# Mutations in a minibinder against a Campylobacter RepL domain protein

The target was the plasmid replication protein RepL domain-containing protein from Campylobacter.

Target sequence: MSEQIKLAIFSAILGDKKVRIIDFISQNVDENGFLNTTISELCKTLDISKPTAIATFKMLQNAGVLKRIKNGVYELSQKSQIC

Starting binder sequence: QQELEEEIKRLRKQLLEIIKKNNLTEAEIMKYALMMFRSDVSSDEEFLEKFAKFVKEEKAKNQ

Predicted complex (target, then binder):
Amino acid sequence: MSEQIKLAIFSAILGDKKVRIIDFISQNVDENGFLNTTISELCKTLDISKPTAIATFKMLQNAGVLKRIKNGVYELSQKSQIC
Amino acid sequence: QQELEEEIKRLRKQLLEIIKKNNLTEAEIMKYALMMFRSDVSSDEEFLEKFAKFVKEEKAKNQ
Repeated sequence: MSEQIKLAIFSAILGDKKVRIIDFISQNVDENGFLNTTISELCKTLDISKPTAIATFKMLQNAGVLKRIKNGVYELSQKSQIC
Repeated sequence: QQELEEEIKRLRKQLLEIIKKNNLTEAEIMKYALMMFRSDVSSDEEFLEKFAKFVKEEKAKNQ
């Protein structure tokens, strides 16, 4: 199944912007489970507004999917790492 | 193409049924989407099976 099909299915449910953010996270988490990005960098890369990106990251953090370690560094939860 | 669009619509409908049955929040849907994006999936049937499996396993942990 192509990545484009996965994105299209979830975009209809979550909206394009949230799916693009989630896809960015999935592609940029390193082997240790860390995502090295600031919100500003993500917004420039994806051409998404800061309020949208902040709200999306806040939801993911509140749900325990991401944990902010420090500015520009997030840890993906072990449950979301599929193990 | 029309065939691809119909495939996407069918999968979305079935995914929405799983979401509704399990009362998933938007945050949970985003979590499972992330897990699905990091998974290798070879077919439409495998896509739905993996999503349902992630939901079932997560719900089991919350009991």

All structures and changes in binding were computed, and none was checked by experiment.

## Step 1: R12->D/Y32->L

In summary, R12->D/Y32->L was a predicted improvement and became the parent sequence. In binder helix 1, R12 had rested against target A12, whereas the shorter aspartate met target I9. In helix 2, neither Y32 nor L32 made a lasting target contact. The contacts did not explain the gain or show which mutation mattered.

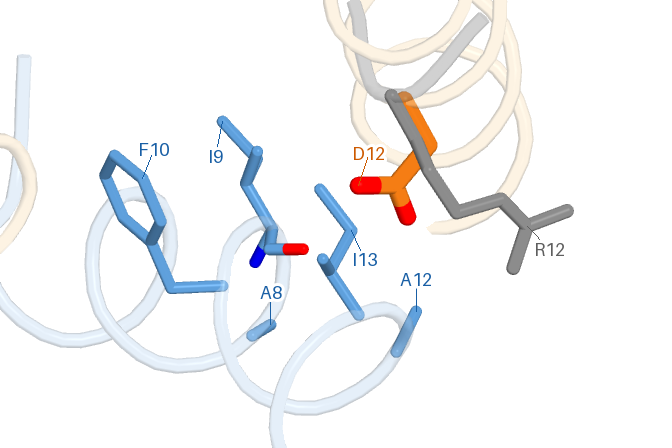
R12->D, with the old side chain gray, the new one orange, and target A8, I9, F10, A12 and I13 blue. Throughout, dashed lines are the polar contacts of just the one model drawn; the text goes by what most predictions agree on, which may be fewer bonds.

## Step 2: I8->T/D44->Y

Modelling I8->T/D44->Y suggested poorer binding, so the parent sequence was kept. In helix 1, I8 had covered target A8 and I9, but the smaller, polar threonine only grazed target I5 and I9. Y44, in helix 3, settled against target M1 and I5, perhaps too little to repay the lost hydrophobic packing.

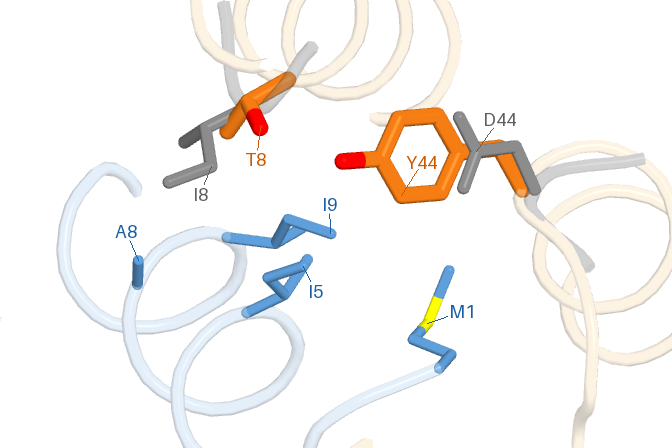
I8->T and D44->Y beside target M1, I5, A8 and I9.

## Step 3: L15->I/V41->E/F47->R

The sequence containing L15->I/V41->E/F47->R was predicted to bind far more loosely and was dropped. In helix 3, F47 had lain against target M1, I9 and F10, while arginine put a positive charge near target K6, probably repelling it. In the loop, E41 lost valine's backbone hydrogen bond with target M1. Binder residue 15 traded target I13 for I9.

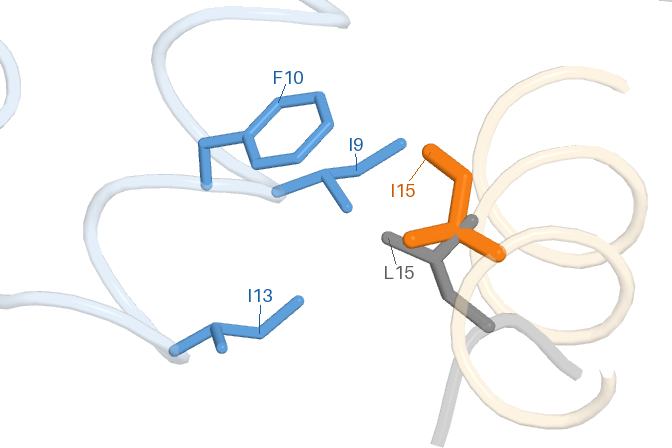
L15->I beside target I9, F10 and I13.

## Step 4: L4->M/D12->G/I29->Y

L4->M/D12->G/I29->Y was set aside as a much worse binder by prediction. In helix 2, I29 had spanned target F10, I13 and L14, and the bulkier tyrosine lost the first of these. Glycine, which can destabilize a helix, weakened the contact with target I9, although M4 packed more firmly against target I5.

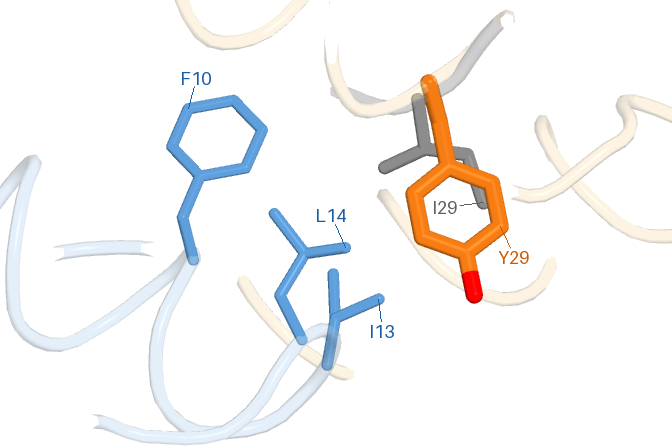
I29->Y beside target F10, I13 and L14.

## Step 5: L15->I/F47->V

The L15->I/F47->V variant was expected to bind more weakly than the parent sequence and was not kept. Both positions lost their contact with target F10. Valine only brushed target S2, K6 and I9, and was probably too short to fill the space left by the ring.

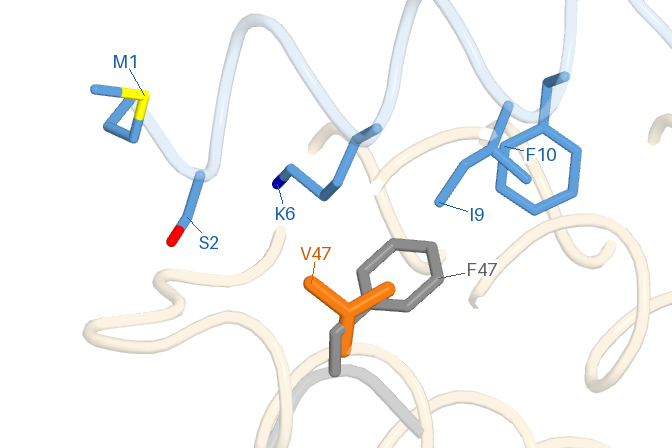
F47->V with target M1, S2, K6, I9 and F10.

## Step 6: L4->V/E7->G/E58->R

L4->V/E7->G/E58->R amounted to a large predicted setback and was discarded. V4 gained packing against target I5, G7 lost a faint contact with it, and binder residue 58 had no steady partner in either form. Binder L15 and F51 both came away from target F10. Glycine may have loosened helix 1, but the direct contacts explained little.

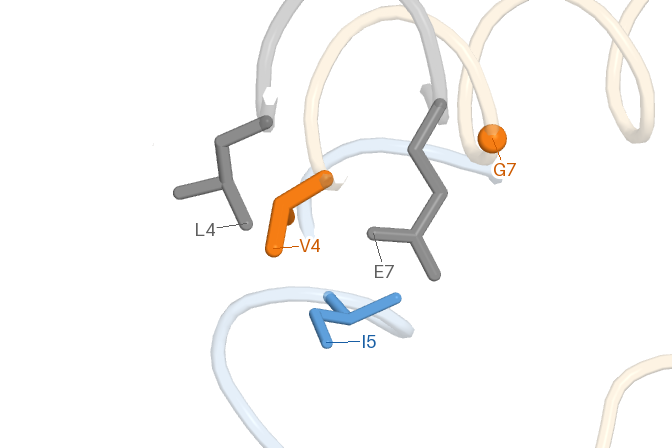
L4->V and E7->G beside target I5.

## Step 7: L11->M/F47->V

Calculations on L11->M/F47->V pointed to much poorer binding, and the parent sequence stood. V47 made no stable target contact, and the flexible M11 only skimmed target I9, where leucine had packed. Binder I8 and D12 also lost that residue, probably leaving a hydrophobic patch poorly covered.

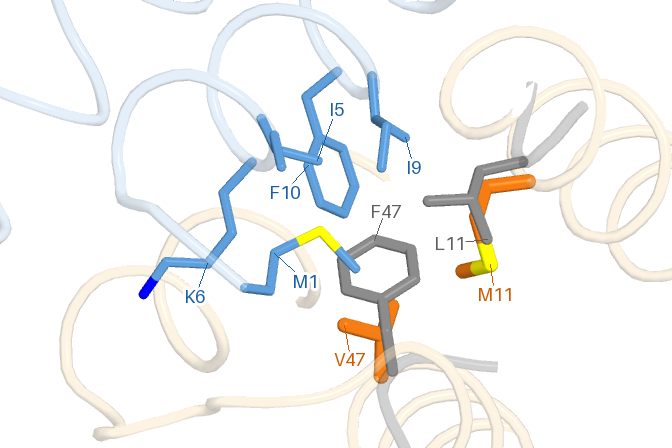
F47->V and L11->M with target M1, I5, K6, I9 and F10.

## Step 8: M30->I/S39->V/F47->I

The sequence containing M30->I/S39->V/F47->I bound more loosely in the prediction and was dropped. In helix 2, I30 kept methionine's hydrophobic partners but no longer reached target K18. I47 met target I5 and K6 in place of M1, I9 and F10. V39 retained the loop's hydrogen bond to target K6, which needed only the binder's backbone.

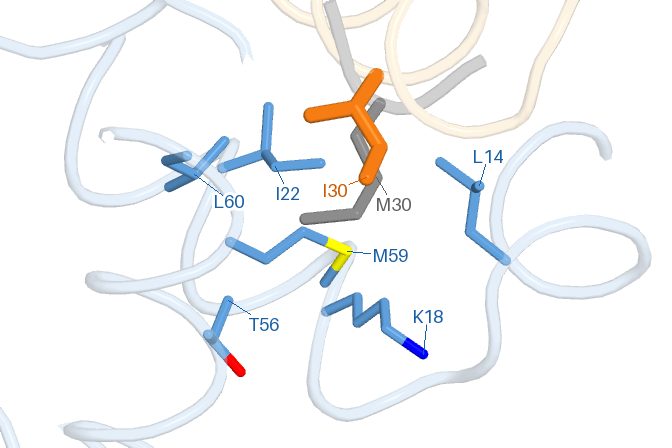
M30->I among target L14, K18, I22, T56, M59 and L60.

## Step 9: L34->F/F54->W

L34->F/F54->W was modelled as a roughly neutral change and was not adopted. In helix 2, F34 kept leucine's contacts with target I22, I25, S26 and L76 and added target V65, suggesting room for a ring. In helix 3, W54 lost phenylalanine's contact with target I82, so opposing effects may have cancelled.

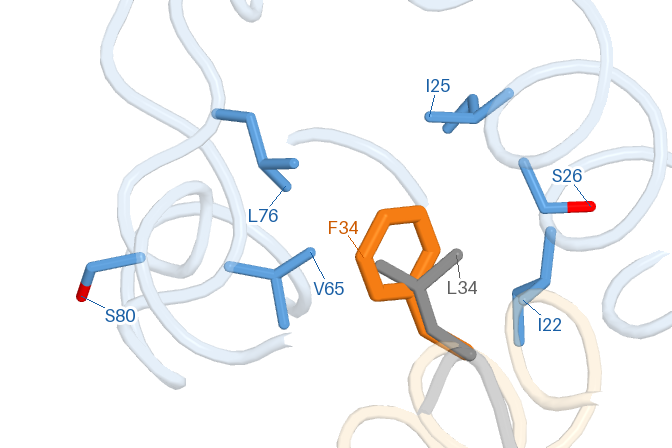
L34->F among target I22, I25, S26, V65, L76 and S80.

## Step 10: D12->Q/M36->F

Compared with the parent sequence, D12->Q/M36->F was expected to bind far more weakly, and it was discarded. Q12 added a hydrogen bond to the backbone of target A8. However, M36 had packed against target F10 and bonded through its backbone to target K6, and F36 only grazed both. The rigid ring may have fitted poorly at the end of helix 2.

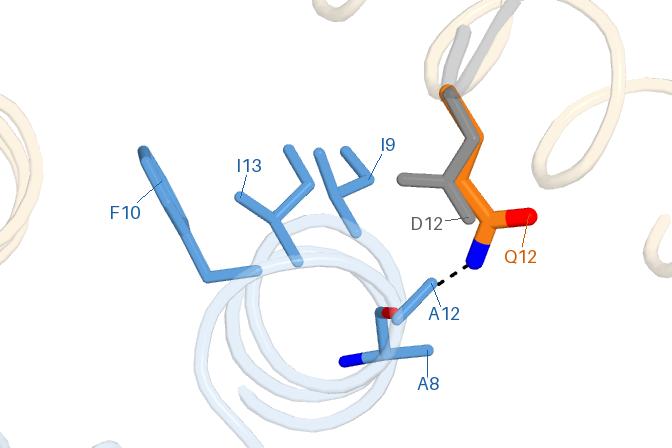
D12->Q near target A8, I9, F10, A12 and I13.

## Step 11: I29->V/M36->A/V41->L

The predicted result for I29->V/M36->A/V41->L was a large setback, so none was retained. The shorter V29 lost target I13, and L41 lost target K6. A36 kept methionine's contacts, though trimming two hydrophobic side chains may have left gaps in the packing.

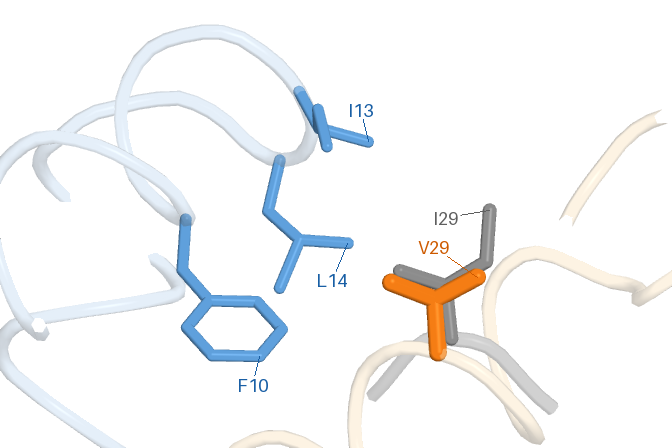
I29->V beside target F10, I13 and L14.

## Step 12: L11->V/L34->Y

Modelling L11->V/L34->Y suggested essentially unchanged binding, and the parent sequence stayed. V11 still sat against target I9. Y34 kept leucine's partners and also reached target V65 and S80. As in step 9, the site appeared to accept an aromatic ring without a clear benefit.

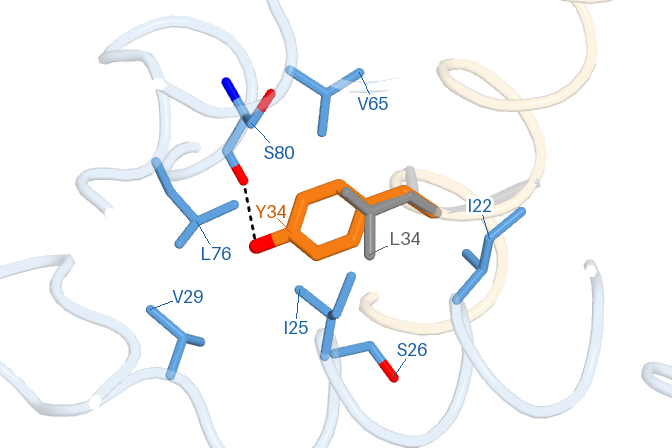
L34->Y among target I22, I25, S26, V29, V65, L76 and S80.

## Step 13: L4->Y/L11->K/F51->Y

The sequence containing L4->Y/L11->K/F51->Y was computed to bind much more loosely and was rejected. Y4 lay against target I5. K11 still reached target I9 but brought a charge to a nonpolar surface, a likely penalty. In helix 3, Y51 lost phenylalanine's packing against target F10 and only brushed target I82.

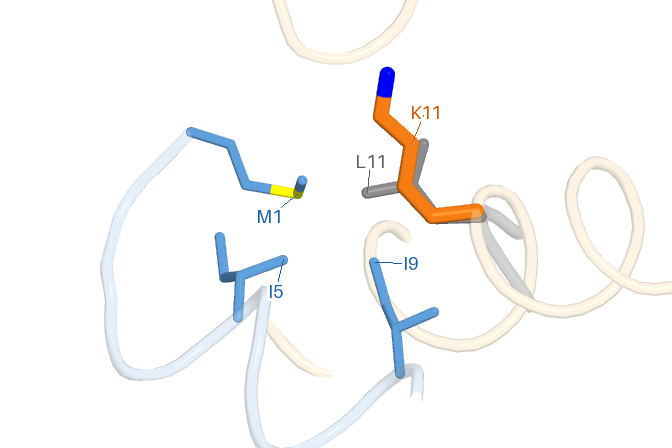
L11->K near target M1, I5 and I9.

## Step 14: I29->Y/S42->N/F47->V

The prediction marked I29->Y/S42->N/F47->V as a far worse binder, and it was dropped. Y29 again missed target F10, and V47 rested only on target K6. In the loop, N42 gained a backbone hydrogen bond to target S2, apparently not enough to offset the lost hydrophobic contacts.

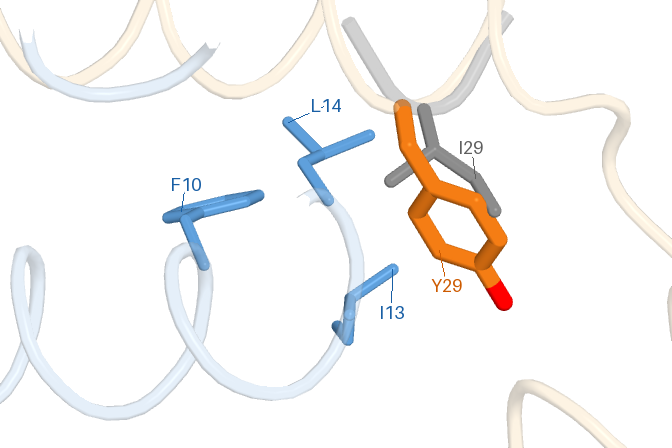
I29->Y with target F10, I13 and L14.

## Step 15: I29->M/F47->Y

Weaker binding than the parent sequence was expected of I29->M/F47->Y, which was not kept. Both mutations were conservative, yet both positions lost target F10, and binder M36 lost its hydrogen bond to target K6. This suggested that shape mattered here as well as hydrophobicity.

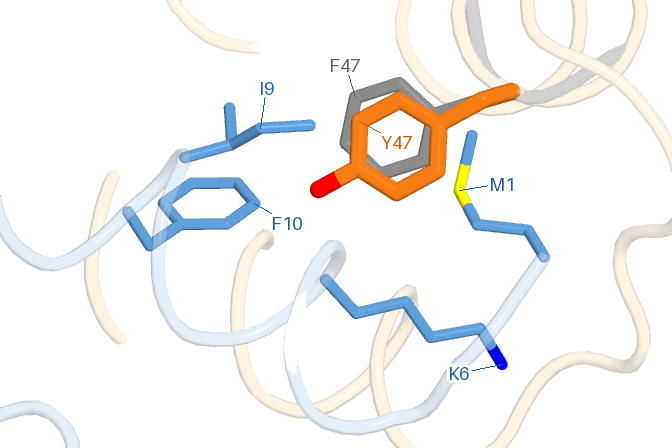
F47->Y with target M1, K6, I9 and F10.

## Step 16: D12->R/K50->F/K61->A

Overall, D12->R/K50->F/K61->A was a predicted improvement and became the new parent sequence. The restored arginine stretched across target I9 and A12, where aspartate had met only the former. In helix 3, neither F50 nor A61 held a target contact, and K61 had only grazed target K79. Helix 1 gained contacts with target M1 and I5, while binder I8 and L11 lost target I9. These mixed changes singled out no one mutation.

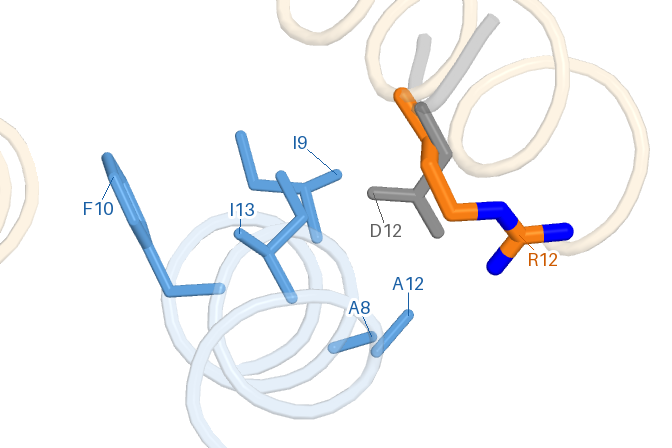
D12->R near target A8, I9, F10, A12 and I13.

## Step 17: I29->V/L32->V

Calculations on I29->V/L32->V suggested much poorer binding, so the new parent sequence stood. In that parent, both I29 and L32 had touched target F10. Neither valine did, and V29 also lost target I13, consistent with side chains too short to reach.

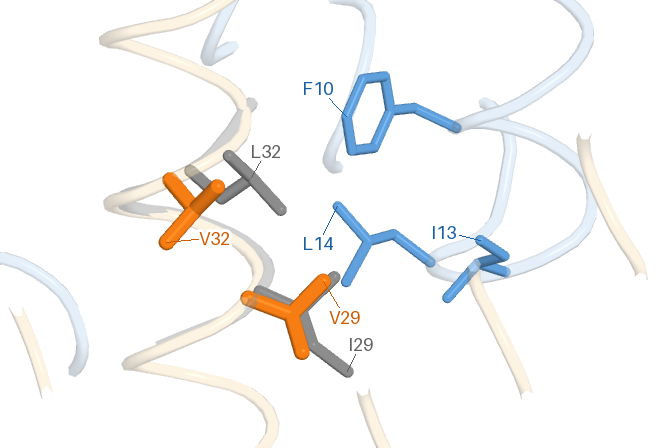
I29->V and L32->V beside target F10, I13 and L14.

## Step 18: I29->V/F37->L

The sequence containing I29->V/F37->L was predicted to bind far more loosely and was discarded. V29 once more lost target I13. In helix 2, F37 had sat among target K6, L7, F10, V19, I22 and D23. Leucine picked up target E3 but lost target F10 and V19, probably underfilling the pocket.

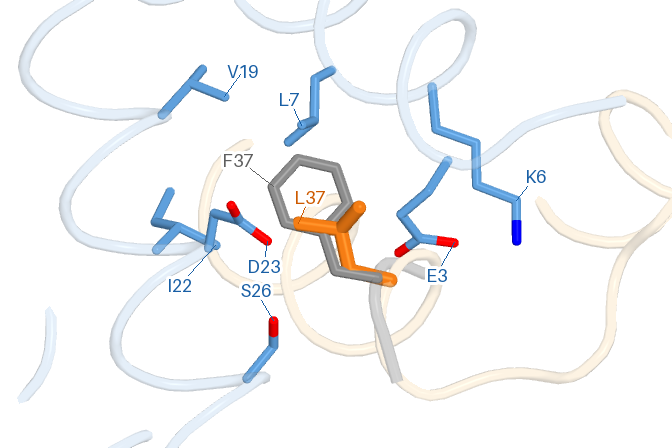
F37->L among target E3, K6, L7, V19, I22, D23 and S26.

## Final design: Y32->L/K50->F/K61->A

The best design came from step 16 and was predicted to bind far better than the start. It carried steps 1 and 16, whose mutations at binder position 12 cancelled.

Final sequence: QQELEEEIKRLRKQLLEIIKKNNLTEAEIMKLALMMFRSDVSSDEEFLEFFAKFVKEEKAANQ

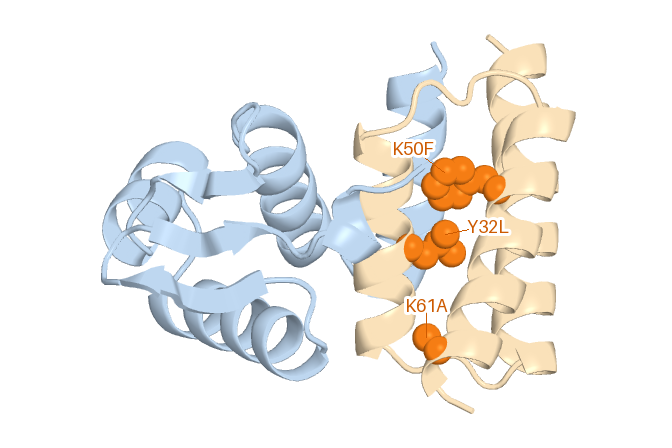
The final complex, with the target pale blue, the binder pale orange and the side chains that differ from the start as orange spheres.

## What the predictions favored

The predictions favored close hydrophobic packing around target I9, F10, I13, L14 and I22. Binder helix 2 carried much of it through isoleucine at 29, long methionines at 30 and 36, and phenylalanine at 37. Nonpolar I8, L11 and L15 and aromatic F47 supported it from the other helices. Every variant that replaced I29 or F47 fared worse, though always alongside other mutations. Binder position 34 appeared to tolerate leucine or an aromatic ring.

The final binder also kept a salt bridge from E26 to target K18 and backbone hydrogen bonds from M36 and S39 to target K6. The gains came from mutations at the margins of the interface, for reasons the contacts left unclear. The predictions therefore favored preserving the core and avoiding smaller or reshaped side chains around target F10, positive charge at binder positions 11 and 47, and glycine in helix 1.